# Nanobody edits against a bacterial NIL domain-containing protein

Target, a NIL domain-containing protein from Bacteria: MTNARFHLTFPEHLISEPVIHRVGKDFGLVTNIRRANIEERHGWVILEVDGTDEAIAAAAAWLASQGVQVDRLEA

Starting nanobody binder, numbered sequentially: QLQLVESGGGLVQAGGSLRLSCTASGSPDYAGWFRQGPGKEREFVAYISWRRGSTYYADSVKGRFTISRDNAKNTLYLQMNSLKSEDTAVYYCAAFRWTGPLLVVWGKGTRVTVSS

The two are predicted to dock like this:
Amino acid sequence: MTNARFHLTFPEHLISEPVIHRVGKDFGLVTNIRRANIEERHGWVILEVDGTDEAIAAAAAWLASQGVQVDRLEA
Amino acid sequence: QLQLVESGGGLVQAGGSLRLSCTASGSPDYAGWFRQGPGKEREFVAYISWRRGSTYYADSVKGRFTISRDNAKNTLYLQMNSLKSEDTAVYYCAAFRWTGPLLVVWGKGTRVTVSS
């Protein structure tokens, strides 16, 4: 099990989509929102995840494929 | 710069098998496969740690697809067995390193068509 922390920046079209739910469900990650700012046209979250290194990497790549800006933060 | 080239796509009958290859110009931290079917969003298929060889699969392909890599050849493989019509998609090789911002490199894609 690995813990990782990300700053995620959402494009406008994903603001109303359940992206974080999909990260947890589709990749088997335990997610914890540390901070968030979600507005009508802009949003970002600080998301903490627990899971295997491979699942975390796959989820990050998937987020990037959807247009989410993914920045890994130091613990 | 890391570059990825896919090959191995084609037309195959349902129940059949196909093996995709992706040659990388260097060694990533992680690599894997995504796919995009007609009218659908790009979805995760499988991922592998380059150094350790540990794998992770989407539920929809578990038991049918196997991801692997050959570090000496910098090549990623996807063995696809028991193919179904819903596996029809353009398959993309993807790789990245954990840098400050995430840098994901994508291949151009290889088309797989599964006919009934």
């Amino acid at each position: 099990m690995t813990n990782a922390r990300f700053h995620l920046t959402f494009p406008e079209h994903l603001i109303s989509e359940p992206v974080i739910h999909r990260v947890g469900k589709d990749f088997g990650l335990v997610t914890n929102i540390r901070r968030a700012n979600i507005e009508e046209r802009h949003g970002w979250v600080i998301l903490e995840v627990d899971g295997t290194d491979e699942a975390i990497a796959a989820a990050a790549a998937w987020l990037a494929s959807q247009g989410v800006q993914v920045d890994r933060l130091e613990a | 710069q890391l570059q990825l080239v896919e090959s191995g796509g084609g037309l195959v009958q349902a129940g059949g098998s196909l093996r995709l290859s992706c040659t990388a110009s260097g060694s990533p931290d992680y690599a894997g496969w995504f796919r995009q079917g007609p009218g659908k969003e790009r979805e995760f298929v499988a991922y592998i740690s380059w150094r350790r060889g540990s794998t992770y699969y989407a539920d929809s392909v578990k038991g049918r697809f196997t991801i692997s890599r050959d570090n000496a050849k910098n090549t990623l493989y996807l063995q696809m067995n028991s193919l179904k019509s819903e596996d029809t998609a353009v398959y993309y090789c993807a790789a990245f390193r954990w840098t400050g911002p995430l840098l994901v490199v994508w291949g151009k894609g290889t088309r797989v068509t599964v006919s009934s």

All structures and outcomes here were computed, and none was measured by experiment.

## Binder position 56 and the target helices

Round 1 tried Y56K. The binder's Y56 had rested against target F27, E54 and A55 and hydrogen-bonded to the F27 backbone. The binder with Y56K was a weaker predicted hit than the starting design, which was kept. The lysine could not be placed reliably; a flexible, charged chain was probably a poor substitute for a flat ring on this partly nonpolar patch.

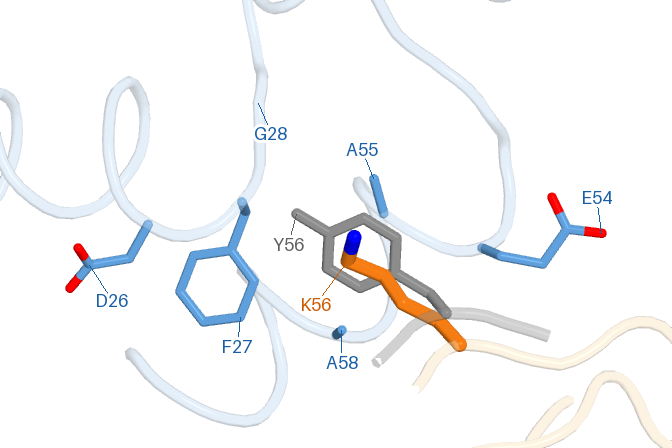
Y56K, with the old side chain in gray, the new in orange, and target D26, F27, G28, E54, A55 and A58 in blue. Throughout, dashed lines are the polar contacts of just the one model drawn; some don't hold up in repeat predictions, and the text doesn't count them.

## Binder loops and the target's acidic residues

Round 2 tried P101R, replacing a proline that only grazed target V70 and D71. The edit improved the predicted affinity and was carried forward. R101 lay against target Q69 and D71 and formed a salt bridge with D71, while binder G100 gained a backbone hydrogen bond to target R72. Removing the rigid proline may have let the loop settle along the target strand.

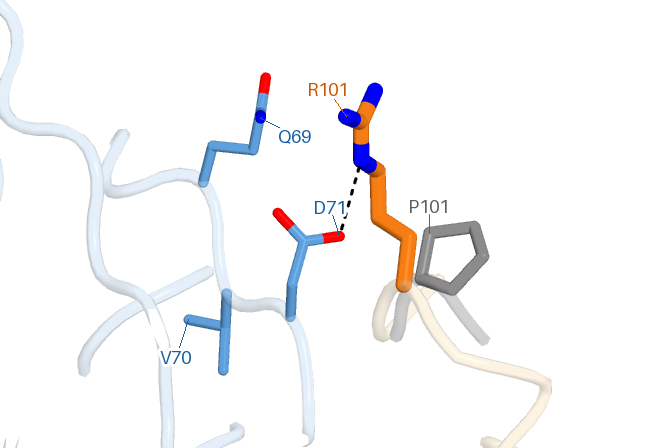
P101R beside target Q69, V70 and D71.

Round 3 tried R101S, removing the arginine that met target Q69 and D71. Predicted binding was preserved, and the best design so far kept R101. The serine hydrogen-bonded to target D71, with some packing rearranged elsewhere. The salt bridge therefore seemed dispensable when a small polar residue took its place.

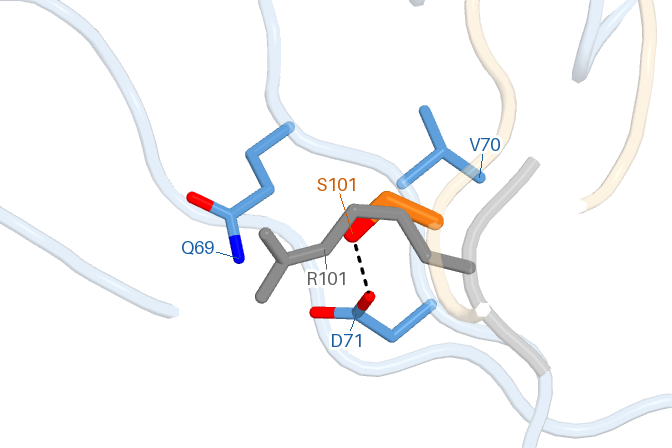
R101S beside target Q69, V70 and D71.

Round 4 altered the binder by P28V, at a position with no lasting target contact. Its modelled grip tightened greatly, and V28 was carried forward. The valine made no lasting contact either, and binder L102 lost its packing against target V70, so the contacts did not explain the gain. A change in loop shape was one possibility.

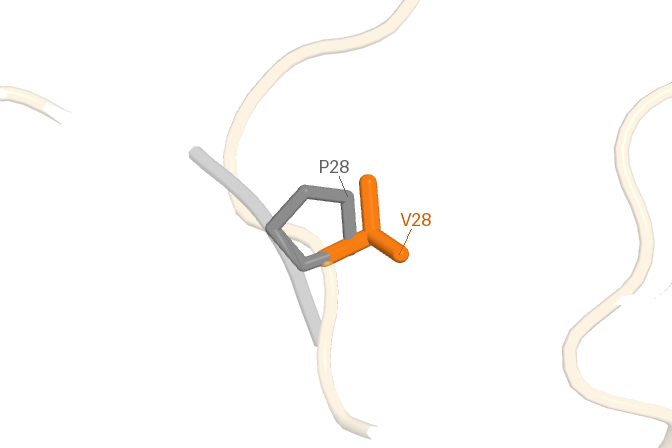
P28V, with the old binder overlaid on the new pose and no target residue near enough to draw.

Round 5 tried R52G+R101T. Binder R52 had formed salt bridges with target D53 and E54, and R101 had met target Q69 and D71. The predicted hold was far looser, and both edits were dropped. G52 had no stable contact, T101 hydrogen-bonded to target D71, and backbone hydrogen bonds from binder R42 and G100 disappeared. Lost charge pairing was a plausible cause, though the two edits were not separated.

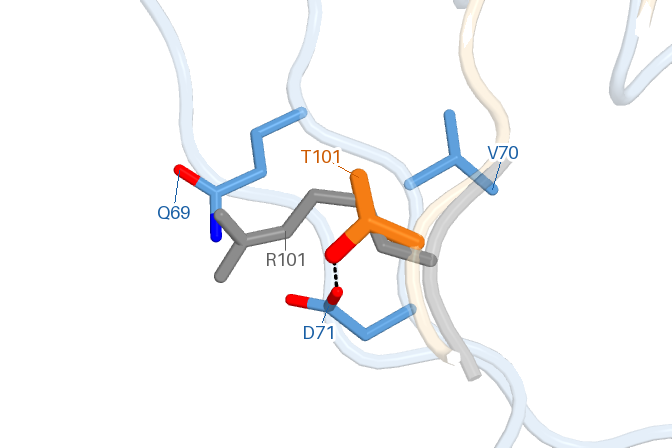
R101T beside target Q69, V70 and D71.

Round 6 tried R52N alone, again removing the partner of target D53 and E54. The variant was predicted to perform worse than the best design so far, so R52 stayed. The asparagine found no steady partner, and binder S54 stopped packing against target E54. This acidic pair appeared to favor a long, positive side chain.

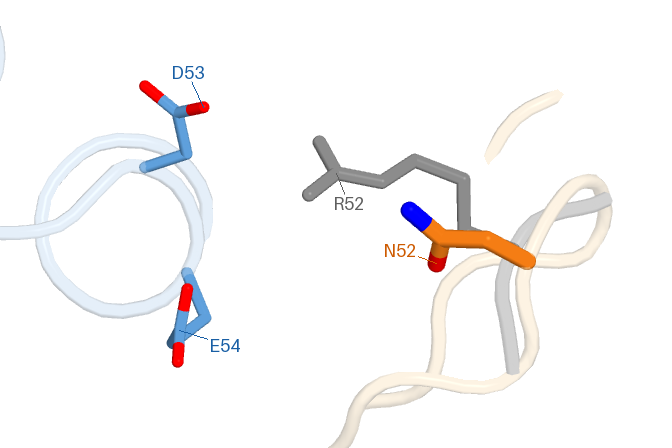
R52N near target D53 and E54.

## The binder's aromatic residues and their neighbors

Round 7 tried Y47N+F96I. Binder Y47 had covered target A57, A58 and A61, and F96 had touched A61. This binder was a weaker predicted hit than the best design so far and was set aside. N47 touched target E54 and hydrogen-bonded to its backbone, while I96 reached target A57 and A61. Alanines leave a shallow, nonpolar helix face that a broad ring can cover, so losing Y47 may have mattered, but neither edit was tested alone.

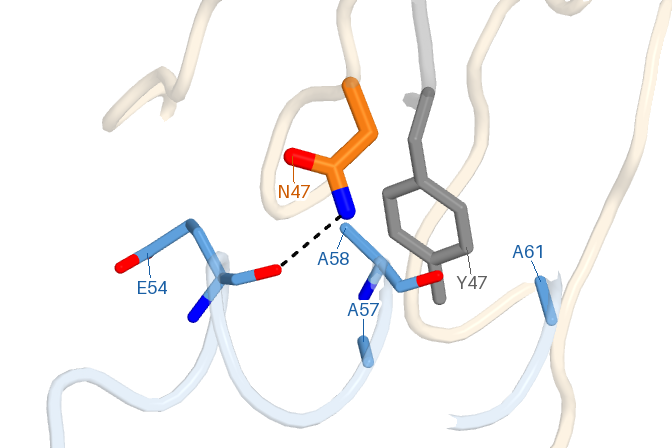
Y47N with target E54, A57, A58 and A61.

Round 8 tried W98I, where the tryptophan had spanned target F6, A60, V70 and R72. The computed affinity was severely compromised, and W98 was retained. The isoleucine merely brushed target R72. It probably lacked the reach and flat surface that let the indole bridge the target's helix and strands.

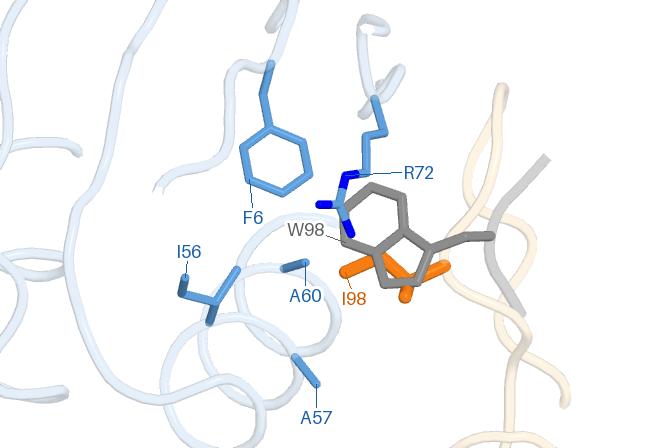
W98I, with the old binder overlaid on the new pose, among target F6, I56, A57, A60 and R72.

Round 9 tried Y56V+G100K. Binder Y56 had contacted target F27, E54, A55 and A58, and G100 had shared a backbone hydrogen bond with target R72. Predicted binding was greatly impaired, and neither edit was kept. V56 reached only target E54 and A55, while K100 retained the backbone bond. The missing ring, the missing glycine or both could have been responsible.

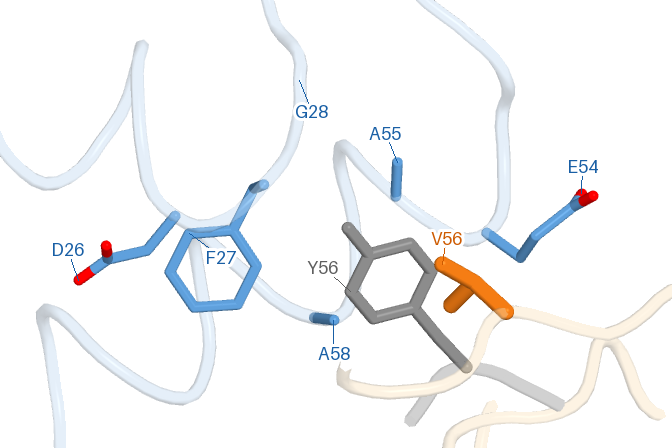
Y56V with target D26, F27, G28, E54, A55 and A58.

Round 10 altered the binder by G100S, at the glycine bonded to the backbone of target R72. The modelled grip loosened sharply, so G100 stayed. The serine kept that bond and no other contact changed, leaving the result unexplained by contacts. The loop may have needed backbone angles that glycine adopts more easily than other residues.

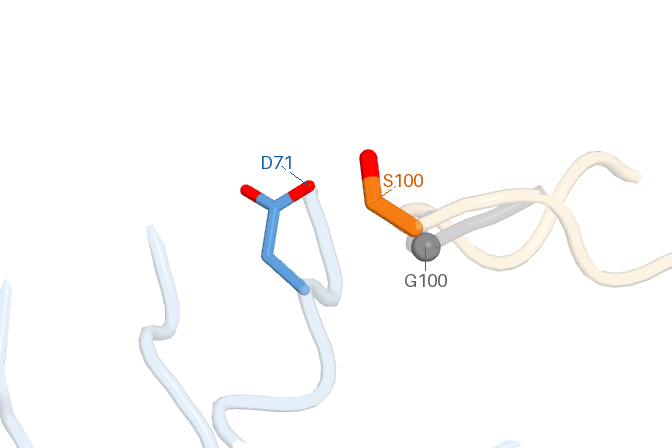
G100S near target D71.

Round 11 tried Y56W, enlarging the ring that lay on target F27, E54, A55 and A58. The expected hold was looser, and the tyrosine was kept. W56 still touched target F27, A55 and A58 but lost E54 and the hydrogen bond, and binder F34, R42 and F44 also lost contacts. The bulkier ring may have shifted the binder on the helices.

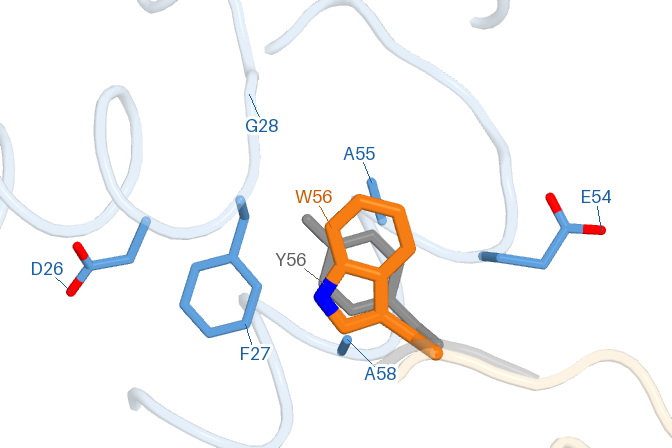
Y56W with target D26, F27, G28, E54, A55 and A58.

Round 12 tried W98Y, changing the ring that joined target F6, A60, V70 and R72. In the prediction, this variant performed worse than the best design so far, and it was dropped. The tyrosine packed against target R72 alone. Taken with W98I, this suggested that a single ring supplied part of what the site favored, while spanning it took the larger indole.

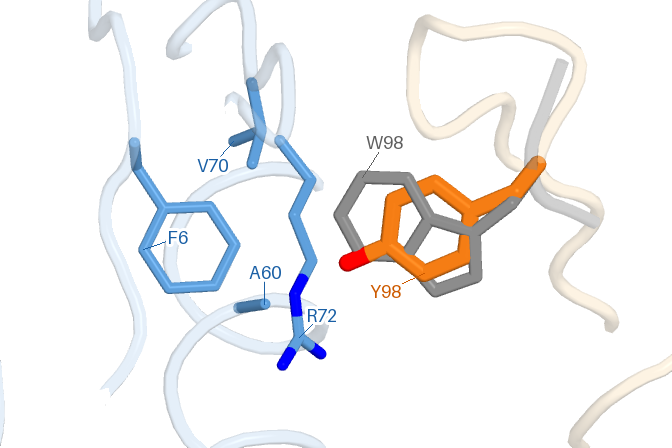
W98Y among target F6, A60, V70 and R72.

Round 13 tried Y56F, removing the hydroxyl from the tyrosine that hydrogen-bonded to target F27. The binder with Y56F was predicted to be a hit comparable to the best design so far, which kept Y56. The phenylalanine lost the bond but still covered target F27, E54, A55 and A58. The fit of the six-membered ring thus seemed to matter more than the hydrogen bond.

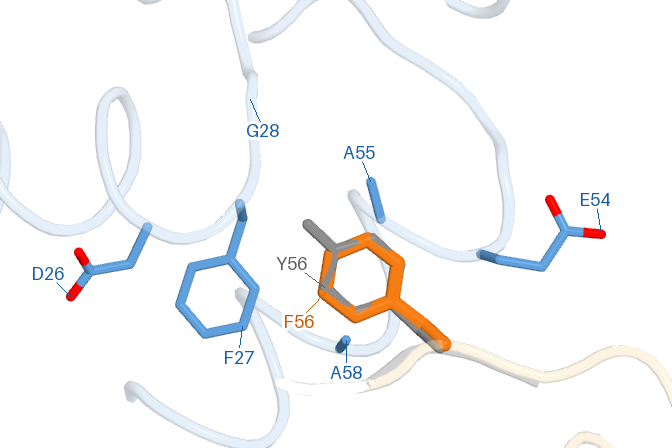
Y56F with target D26, F27, G28, E54, A55 and A58.

## Along the target's alanine-rich helix

Round 14 tried L102F. The leucine had sat against target A60 and A64, with its backbone hydrogen-bonded to that of target V70. The edit badly compromised the predicted affinity and was not kept. F102 held the backbone bond and touched target A60, A61 and V70. However, binder W98 lost target A60 and V70, and G100 lost its bond to target R72, so the new ring probably crowded its neighbors.

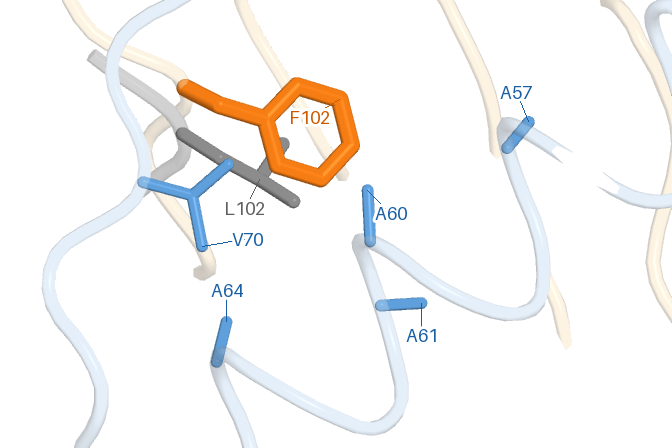
L102F among target A57, A60, A61, A64 and V70.

Round 15 tried S54R+L102D. Binder S54 had touched target E54, and L102 had met target A60, A64 and the V70 backbone. Modelled binding was heavily impaired, and the pair was discarded. Neither new residue had a dependable position, so contacts offered no explanation. A carboxylate against nonpolar alanines would likely be costly, but the bulky arginine could also have contributed.

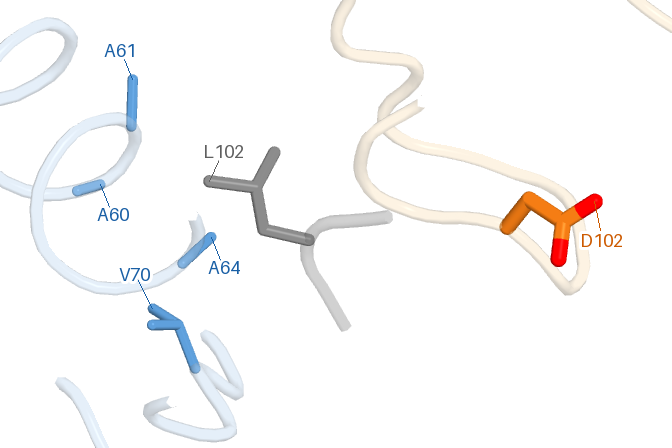
L102D, with the variant overlaid on the earlier design's pose, beside target A60, A61, A64 and V70.

Round 16 altered the binder by Y56N, replacing the ring over target F27, E54, A55 and A58 with a short amide. The predicted grip became much looser, and Y56 stayed. The asparagine's placement was uncertain, but the result fitted the other edits here, among which only phenylalanine had matched tyrosine. A small polar group probably could not replace the ring's packing.

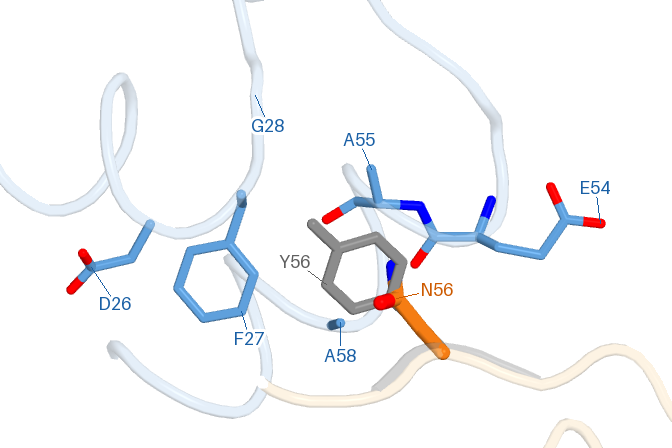
Y56N, with the variant overlaid on the earlier design's pose, near target D26, F27, G28, E54, A55 and A58.

Round 17 tried Y30E+V104A. Binder Y30 had no persistent contact in the best design so far, and V104 only skimmed target A64. The computed hold was tighter, and both edits were carried forward. E30 just reached target A57, A104 made no lasting contact, and binder L102 lost its packing on target A64. These changes did not account for the gain, and neither edit could be credited alone.

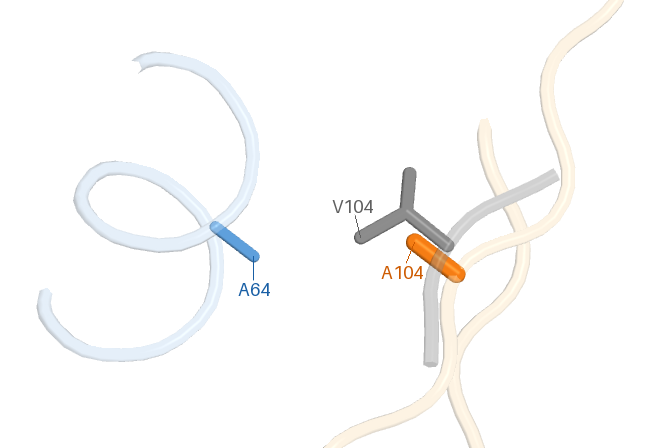
V104A near target A64.

## The whole interface

The best design overall carried P28V+Y30E+P101R+V104A. It was predicted to bind far better than the starting design, and its interface was modelled with confidence.

Final sequence: QLQLVESGGGLVQAGGSLRLSCTASGSVDEAGWFRQGPGKEREFVAYISWRRGSTYYADSVKGRFTISRDNAKNTLYLQMNSLKSEDTAVYYCAAFRWTGRLLAVWGKGTRVTVSS

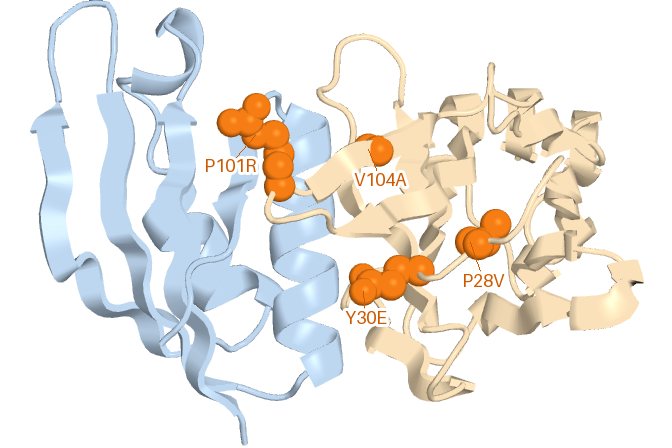
The final complex, with the target in pale blue, the binder in pale orange and the side chains that differ from the start as orange spheres.

On the target's helices, the predictions favored tyrosine or phenylalanine at binder position 56, covering target F27, E54, A55 and A58, and arginine at 52, paired with target D53 in the final model. Binder Y47 and F96 covered the helix alanines and fared better than their joint replacement. Binder F34, F44 and W106 added packing, and E41 paired with target R22, though none of these was edited.

Toward the target's strands, the predictions favored tryptophan at binder position 98 to span target F6, A60, V70 and R72. They also favored glycine at 100 and leucine at 102, whose backbones bonded to target R72 and V70, respectively. Position 101 accepted arginine or serine facing target D71. Outside the main contacts, valine was preferred to proline at binder position 28, and E30 with A104 was favored as a pair.

The changes to avoid, by these predictions, were a nonaromatic or larger residue at binder position 56, a smaller one at 98, a side chain at 100, a short neutral residue at 52, proline at 101, and a bulky ring or possibly a negative charge at 102.